Minibinder design against a Listeria MarR family regulator

The target was a MarR family winged helix-turn-helix transcriptional regulator from Listeria.

Target sequence: MHTLNHIGYLLMKTAKELRYDLSSSLEKYGITSAQWAVLKQLEWGSENEKLRLKQTSSFLADELGFDKPTMSGIVSRLEKNGWVTRTEHPMDRRATILTLTKKAHDNLPFFEKKSEEVMKQFLRPYSEEEKYALLQLLEKQIKRGDHDD

Starting minibinder: EISPAEYLRRRAFRLFFFGIFFFGNGGNSRYARDGDDDDDDDDRDYRRARRRFYRRVEDVLELYRELRSSDEAVDPSVETALIFILLFLRLFRQ

Co-folded model of the target and the binder:
């Protein structure tokens, strides 16, 4: 086997293991991966007033690639479990803005810290130069696939 | 308000967390349904979401290349996240 094929295999195995570990970790707290994506979007949206005022269920569906009925269900579950609240949009009484609760703010940094530790562990053998080279190689693969297909 | 490098970091990590949880299961997500009345619409919605994700990855990579070509410092955690995003895309193509 070529050394490059072995490296590629190990990185893909690592990506699958990382996904499993993070999914398992979140399931302990009753959070699905779709719910996590919504929570992260709301966290980033809270840092800018213009973006905060856009955080409606419809905007989240479009931004994250969910259909509207599915997003409505995700948001309702998050609200029921105390992760998200609704407030009235100041310019449109029919629209509601979704915001994170204190519970969400208190817990998101813990999950993020765990994810960073897992990522660091899986890539620990690689130098920064090797990580950069790998990124460049993977980027070339994606561009080639788009054109060759 | 925020620097281009910080904007890149936020976009990359959002894509990383979305990709690792949403597209990594290859159709065992709640979007994958068999035998329902409107499963054709669900299949089209999934493909549209996947195309949107790919487009967002390309946008982030373009920004990353611009910052790297200008010798601006890029947080090493961004490069790590991009590596995993690109690996996840390989898994989704199968």
């Amino acid at each position: 086997m070529h050394t490059l094929n072995h490296i590629g295999y190990l990185l893909m195995k690592t990506a699958k293991e990382l996904r499993y570990d993070l999914s398992s970790s979140l399931e302990k707290y009753g959070i699905t991966s779709a719910q996590w994506a919504v929570l992260k979007q709301l966290e980033w949206g809270s840092e800018n007033e213009k973006l905060r005022l856009k955080q409606t269920s419809s905007f989240l569906a479009d931004e994250l690639g969910f259909d509207k009925p599915t997003m409505s269900g995700i948001v309702s579950r998050l609200e029921k479990n105390g992760w998200v609240t609704r407030t009235e949009h100041p310019m449109d009484r029919r629209a509601t803005i979704l915001t994170l609760t204190k519970k969400a703010h208190d817990n998101l940094p813990f999950f993020e810290k765990k994810s960073e530790e897992v990522m660091k562990q899986f890539l620990r053998p690689y130098s920064e130069e090797e990580k950069y080279a790998l990124l460049q190689l993977l980027e070339k693969q994606i561009k080639r696939g788009d054109h060759d297909d | 308000e925020i620097s281009p490098a910080e904007y890149l970091r936020r976009r990359a990590f959002r894509l990383f967390f979305f990709g690792i949880f949403f597209f990594g299961n290859g159709g065992n997500s709640r979007y994958a349904r068999d035998g329902d009345d409107d499963d054709d619409d669900d299949d089209r919605d999934y493909r549209r979401a996947r195309r949107r994700f790919y487009r967002r990855v390309e946008d982030v990579l373009e920004l990353y290349r611009e910052l790297r070509s200008s010798d601006e410092a890029v947080d090493p955690s961004v490069e790590t996240a991009l590596i995993f995003i690109l690996l996840f895309l390989r898994l989704f193509r199968q």

All structures and binding outcomes described here were predicted from modeled interfaces, and none was measured.

1. F84L was predicted to be neutral. In binder helix 3, F84 lay against target T14, A15, L18, F122 and L123, whereas the smaller leucine reached only L18 and F122. Elsewhere, binder F16 lost target L18, while binder R14 and R52 formed salt bridges with target E47 and E63, respectively. A smaller hydrophobic residue seemed tolerable here but offered no advantage, so the starting design remained the parent.

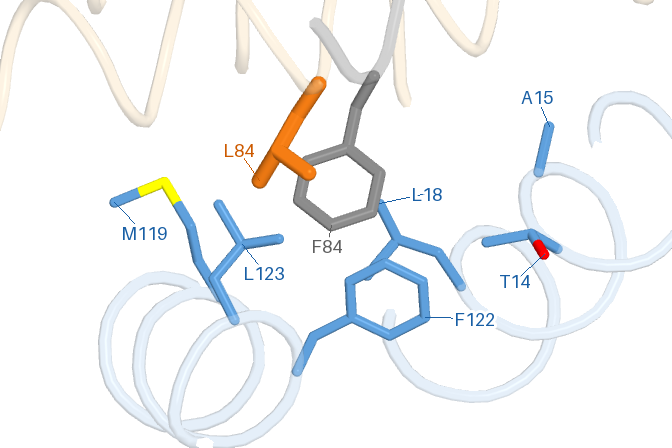
F84L beside target T14, A15, L18, F122 and L123, with the old side chain in gray, the new one in orange and target residues in blue. Dashes in these pictures mark polar contacts in a single prediction; the discussion ignores those that don't recur across predictions.

2. L82Y was expected to reduce affinity. The helix 3 leucine had rested against target L135, and with tyrosine the binder could not be placed reliably on the target. A bulky ring may fit this spot poorly, though there were no dependable contacts to confirm that. The mutation was dropped.

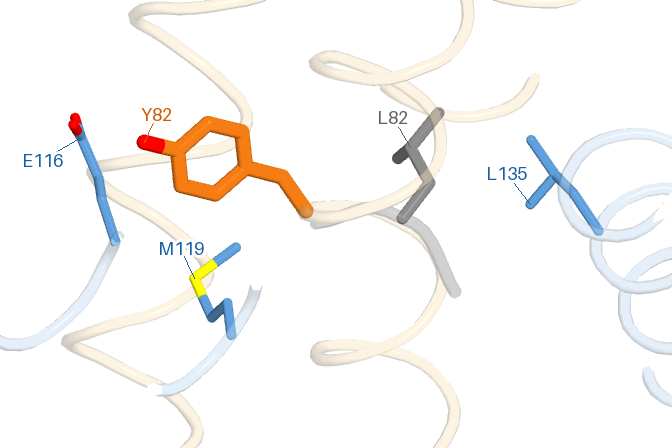
L82Y superimposed on the parent's pose, with target E116, M119 and L135.

3. The combination of F16A, F17K, E58N and Y64M was predicted to be deleterious. In the parent's helix 1, F16 touched target L18 and M119, and F17 touched W36 and S115. In helix 2, E58 sat near the similarly charged target D146, and Y64 met Y132 and L135. The variant had no trustworthy bound model and was discarded. Losing so much aromatic surface was a plausible cause, but no single mutation could be blamed.

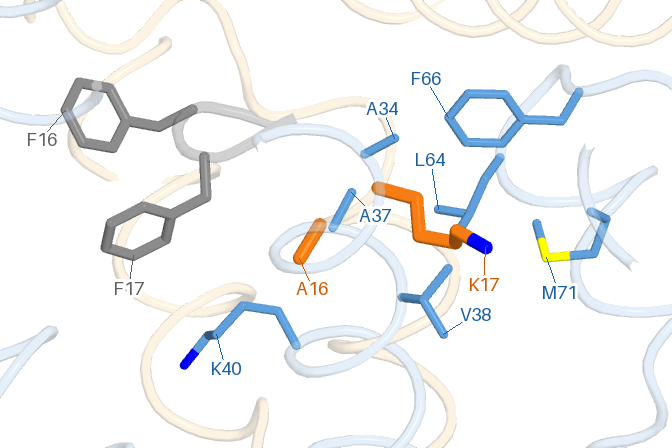
F17K and F16A overlaid on the parent's pose, with target A34, A37, V38, K40, L64 and F66.

4. F13H with L89I was expected to leave affinity about the same. Binder F13, in helix 1, had only grazed target W44 and E116, and histidine settled against E116. In helix 3, isoleucine retained the contact that L89 made with target I142. Both swaps roughly preserved side-chain size, which may explain their lack of effect. Neither was kept.

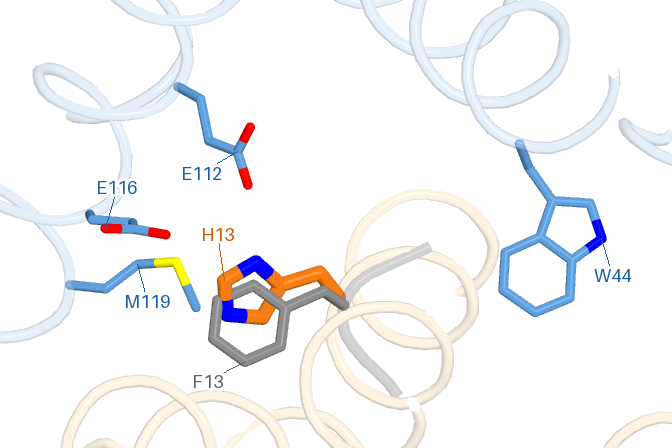
F13H with target W44, E112, E116 and M119.

5. Together, F18Y and I20F in helix 1 were predicted to be neutral. Tyrosine kept the contact of F18 with target L64 and added packing and a hydrogen bond with Q41. Binder I20 had touched target R19 and L22, while phenylalanine touched L18 and R19 and took part in a backbone hydrogen bond with R19. The extra polar contacts brought no net predicted gain, and the parent stood.

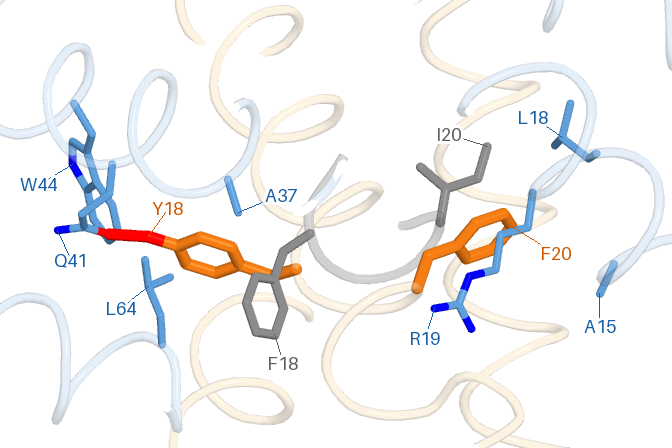
I20F and F18Y with target A15, L18, R19, Q41 and L64.

6. E79T was expected to enhance affinity greatly. The helix 3 glutamate had touched target L135 but also placed its negative charge near target E128. Threonine lay against target K131 instead, and binder L86 gained a contact with L135. A small, uncharged side chain probably relieved the repulsion and let the helix sit more comfortably. This variant became the parent.

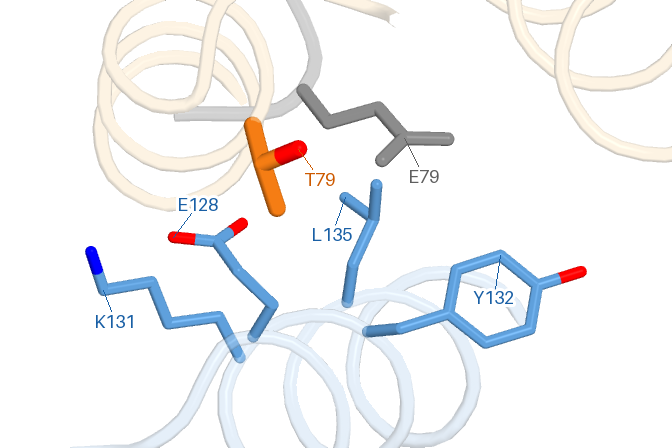
E79T with target E128, K131, Y132 and L135.

7. A variant carrying R14Q, S77E, T79V and L91H was expected to be a much weaker binder. Its contacts did not show why. In helix 1, Q14 still met target W44, which binder R11 now touched too. In helix 3, H91 stayed on target M12, and V79 added Y132 to its K131 contact. S77 had merely brushed target M119, whereas E77 touched E116 and formed a salt bridge with K120. Putting an acid beside target E116 or a polar ring against M12 might have been costly, but the mutations were not separated. All were discarded.

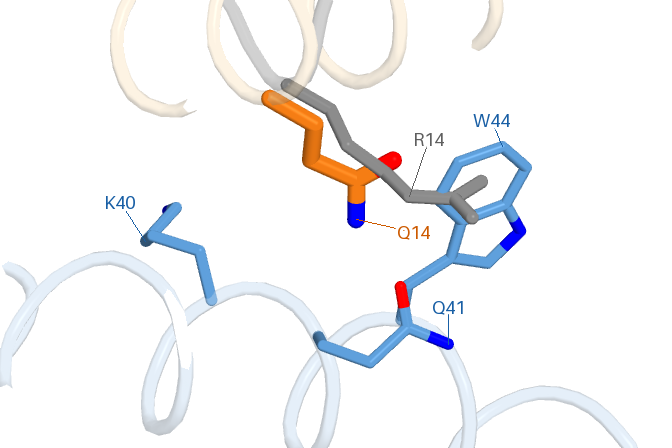
R14Q with target K40, Q41 and W44.

8. F13D plus S29V was predicted to be deleterious. In this parent, F13 lay against target E116 and M119, and aspartate traded those contacts for a salt bridge with K40. Loop residue S29 had touched target F66, but valine only skimmed D67. Binder P76 and I83 also lost target E128 and L123, respectively, although R52 gained a hydrogen bond to the target D62 backbone. The new polar contacts apparently did not make up for the lost packing, and the pair was dropped.

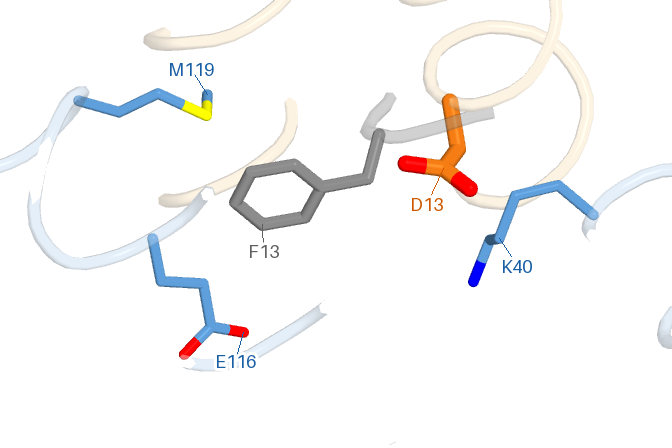
F13D with target K40, E116 and M119.

9. E58R combined with L87I was expected to enhance affinity. Neither residue at position 58, in helix 2, made a lasting contact with the target, and I87 in helix 3 touched target L11 and L138 just as leucine had. The visible gains lay elsewhere: binder F23 met target A15 and K16, and G24 made a backbone hydrogen bond with R19. The charge reversal may have suited target D146, which E58 had approached in the starting design, but neither mutation could be credited alone. Both were carried forward.

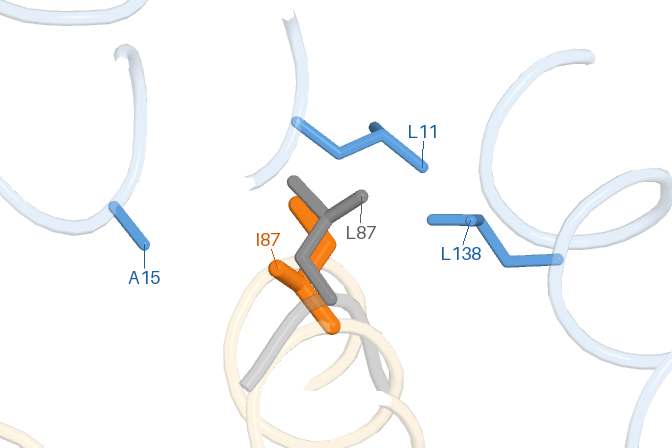
L87I with target L11, A15 and L138.

10. F13R was expected to give a weaker binder. Arginine replaced the ring's contacts with target E116 and M119 with salt bridges to E112 and E116. Meanwhile, binder R9 lost its own bridge to E116, and F23 left target A15 and K16. Taken with the histidine and aspartate variants, this suggested that position 13 favored a largely uncharged ring over either charge. Phenylalanine was retained.

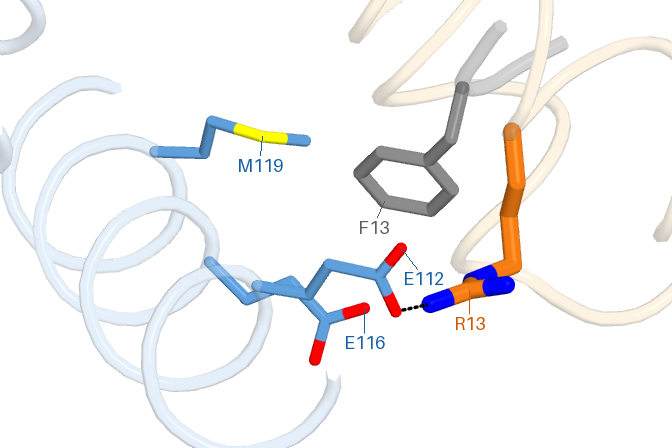
F13R with target E112, E116 and M119.

11. The pair F22L and L67F was predicted to be neutral. F22 in helix 1 had made only glancing contact with target L64 and G65, and leucine made none that persisted. Position 67 in helix 2 did not engage the target with either side chain. Binder G24 lost its hydrogen bond to target R19, but both mutated sites seemed too peripheral to matter in this pose. The parent was unchanged.

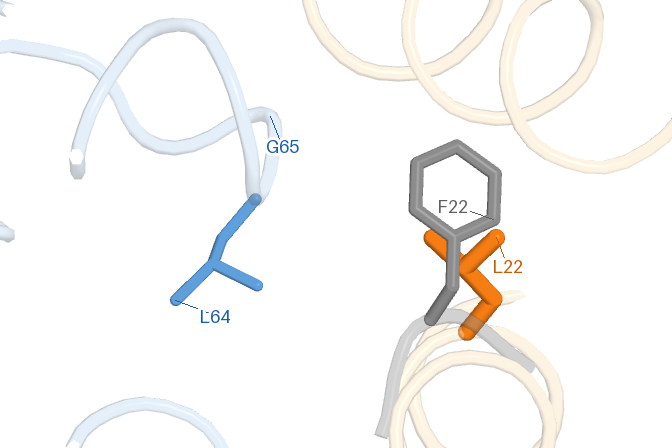
F22L with target L64 and G65.

12. N25Q was expected to have no real effect on affinity. Either amide at this loop position only brushed target F66. Binder R10 gained a salt bridge with target E47, and R14 gained one with E63 plus a hydrogen bond to Q41. In exchange, binder F21 lost target A37 and G24 lost R19. These changes may have canceled out, and the mutation was not adopted.

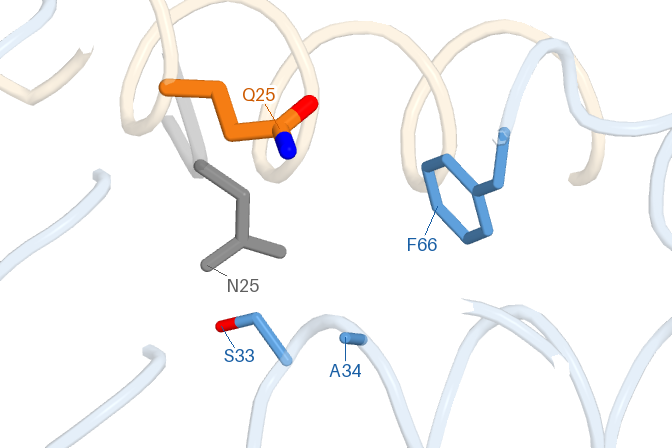
N25Q with target S33, A34 and F66.

13. D45R was predicted to be neutral. The helix 2 aspartate had no regular target partner, and the longer arginine reached target D62, though without forming a salt bridge. Binder R10 again paired with target E47, while the contacts of F21 with A37 and G24 with R19 were lost. Simply reaching the acidic residue seemed insufficient, and the parent was kept.

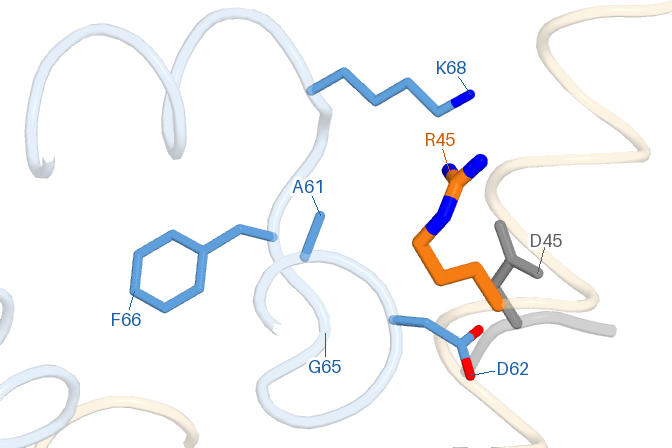
D45R with target A61, D62, G65, F66 and K68.

14. F17H, F22L, D45R and T80E together were predicted to be beneficial. The binder shifted on the target. H17 kept the phenylalanine's contacts with target W36 and K40, reached E112, and hydrogen-bonded to S115 and E116. L22 now lay against target L64 and F66, and R45 touched G65 and formed a salt bridge with D62. In helix 3, E80 retained the threonine's contacts with target M119 and L123 and added salt bridges to K120 and K131, which may have offset its proximity to E128. Binder F18 and F84 gained packing, while F16 and I20 lost some and R9 lost its salt bridge. Since F22L and D45R had appeared in neutral variants, the benefit may have come from H17, E80 or the combination. The whole set passed into the new parent.

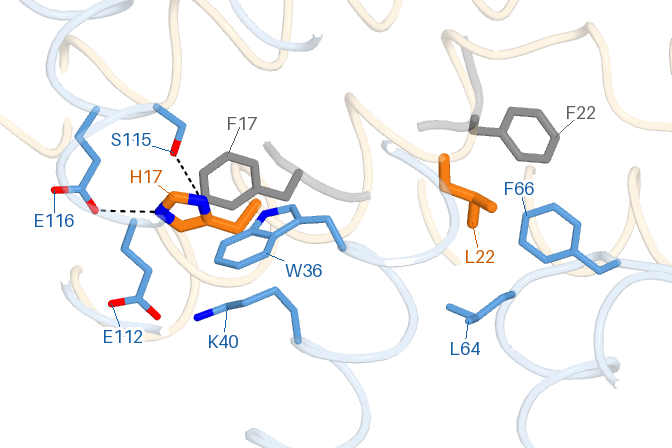
F17H and F22L with target W36, K40, L64, F66, E112, S115 and E116.

15. L82F was expected to reduce affinity. Phenylalanine still touched target L135, but binder L89, farther along helix 3, lost target I142, while R93 gained G145. Both aromatic replacements of L82 had now been predicted to be worse, suggesting that ring bulk, more than tyrosine's hydroxyl, disturbed the seating of this helix. Leucine stayed.

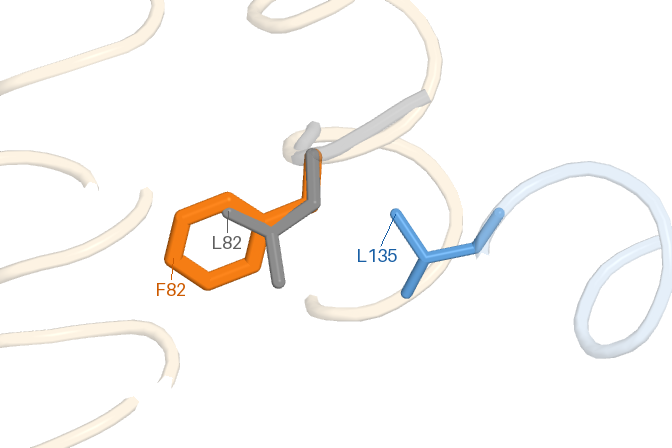
L82F with target L135.

16. Q94L was expected to give a stronger binder. The C-terminal glutamine had scarcely reached target M12, and leucine made no persistent contact, so local interactions did not explain the gain. The pose shifted again: binder R10 met target W44 and formed a salt bridge with E47, F13 moved from E116 and M119 to W36, and H17 left W36. The effect was presumably indirect. The mutation was kept.

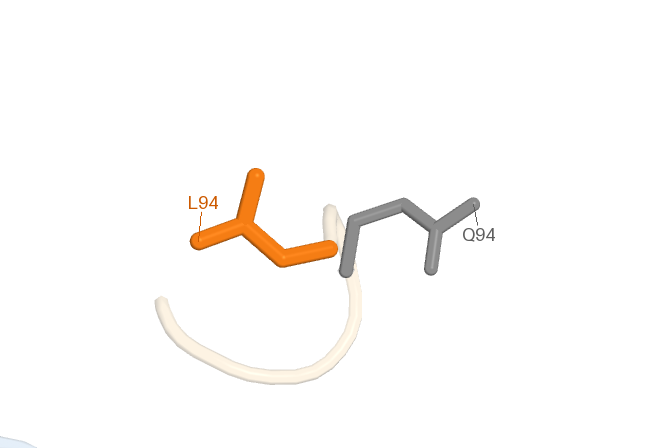
Q94L with the parent superimposed on the new pose and no target residue near enough to draw.

The Q94L variant was the best design overall, carrying F17H, F22L, D45R, E58R, E79T, T80E, L87I and Q94L. Its interface was modeled with confidence, and it was predicted to bind far more strongly than the starting design.

Final minibinder: EISPAEYLRRRAFRLFHFGIFLFGNGGNSRYARDGDDDDDDDDRRYRRARRRFYRRVRDVLELYRELRSSDEAVDPSVTEALIFILIFLRLFRL

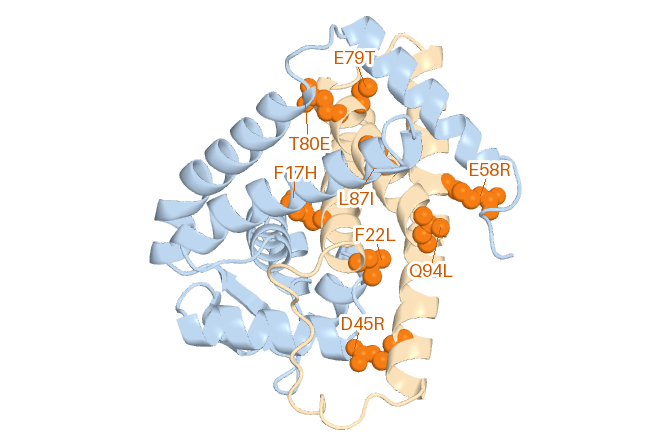
The final complex, with the target in pale blue, the binder in pale orange and side chains that differ from the start as orange spheres.

The predictions favored a hydrophobic face on binder helix 3. I83, L86, I87 and L89 covered the target surface formed by L11, L134, L135, L138 and I142, while F84 met target L18, M119, F122 and L123. Position 82, against target L135, favored leucine over an aromatic ring. Position 79 favored small, uncharged threonine over a glutamate near target E128, the clearest single predicted gain. Glutamate was accommodated next door at position 80, where it could pair with target K131.

On helix 1, the favored design placed F13 against target W36 and W44, F16 against L18, L22 and M119, and F18 and F21 against F66, with H17 hydrogen-bonded to S33. Binder R10, R14, R45 and R65 paired with target E47, E63, D67 and E139, respectively, although most of these residues were not tested individually. The predictions argued against charge at position 13, rings at position 82, and giving up hydrophobic packing for the sake of a salt bridge.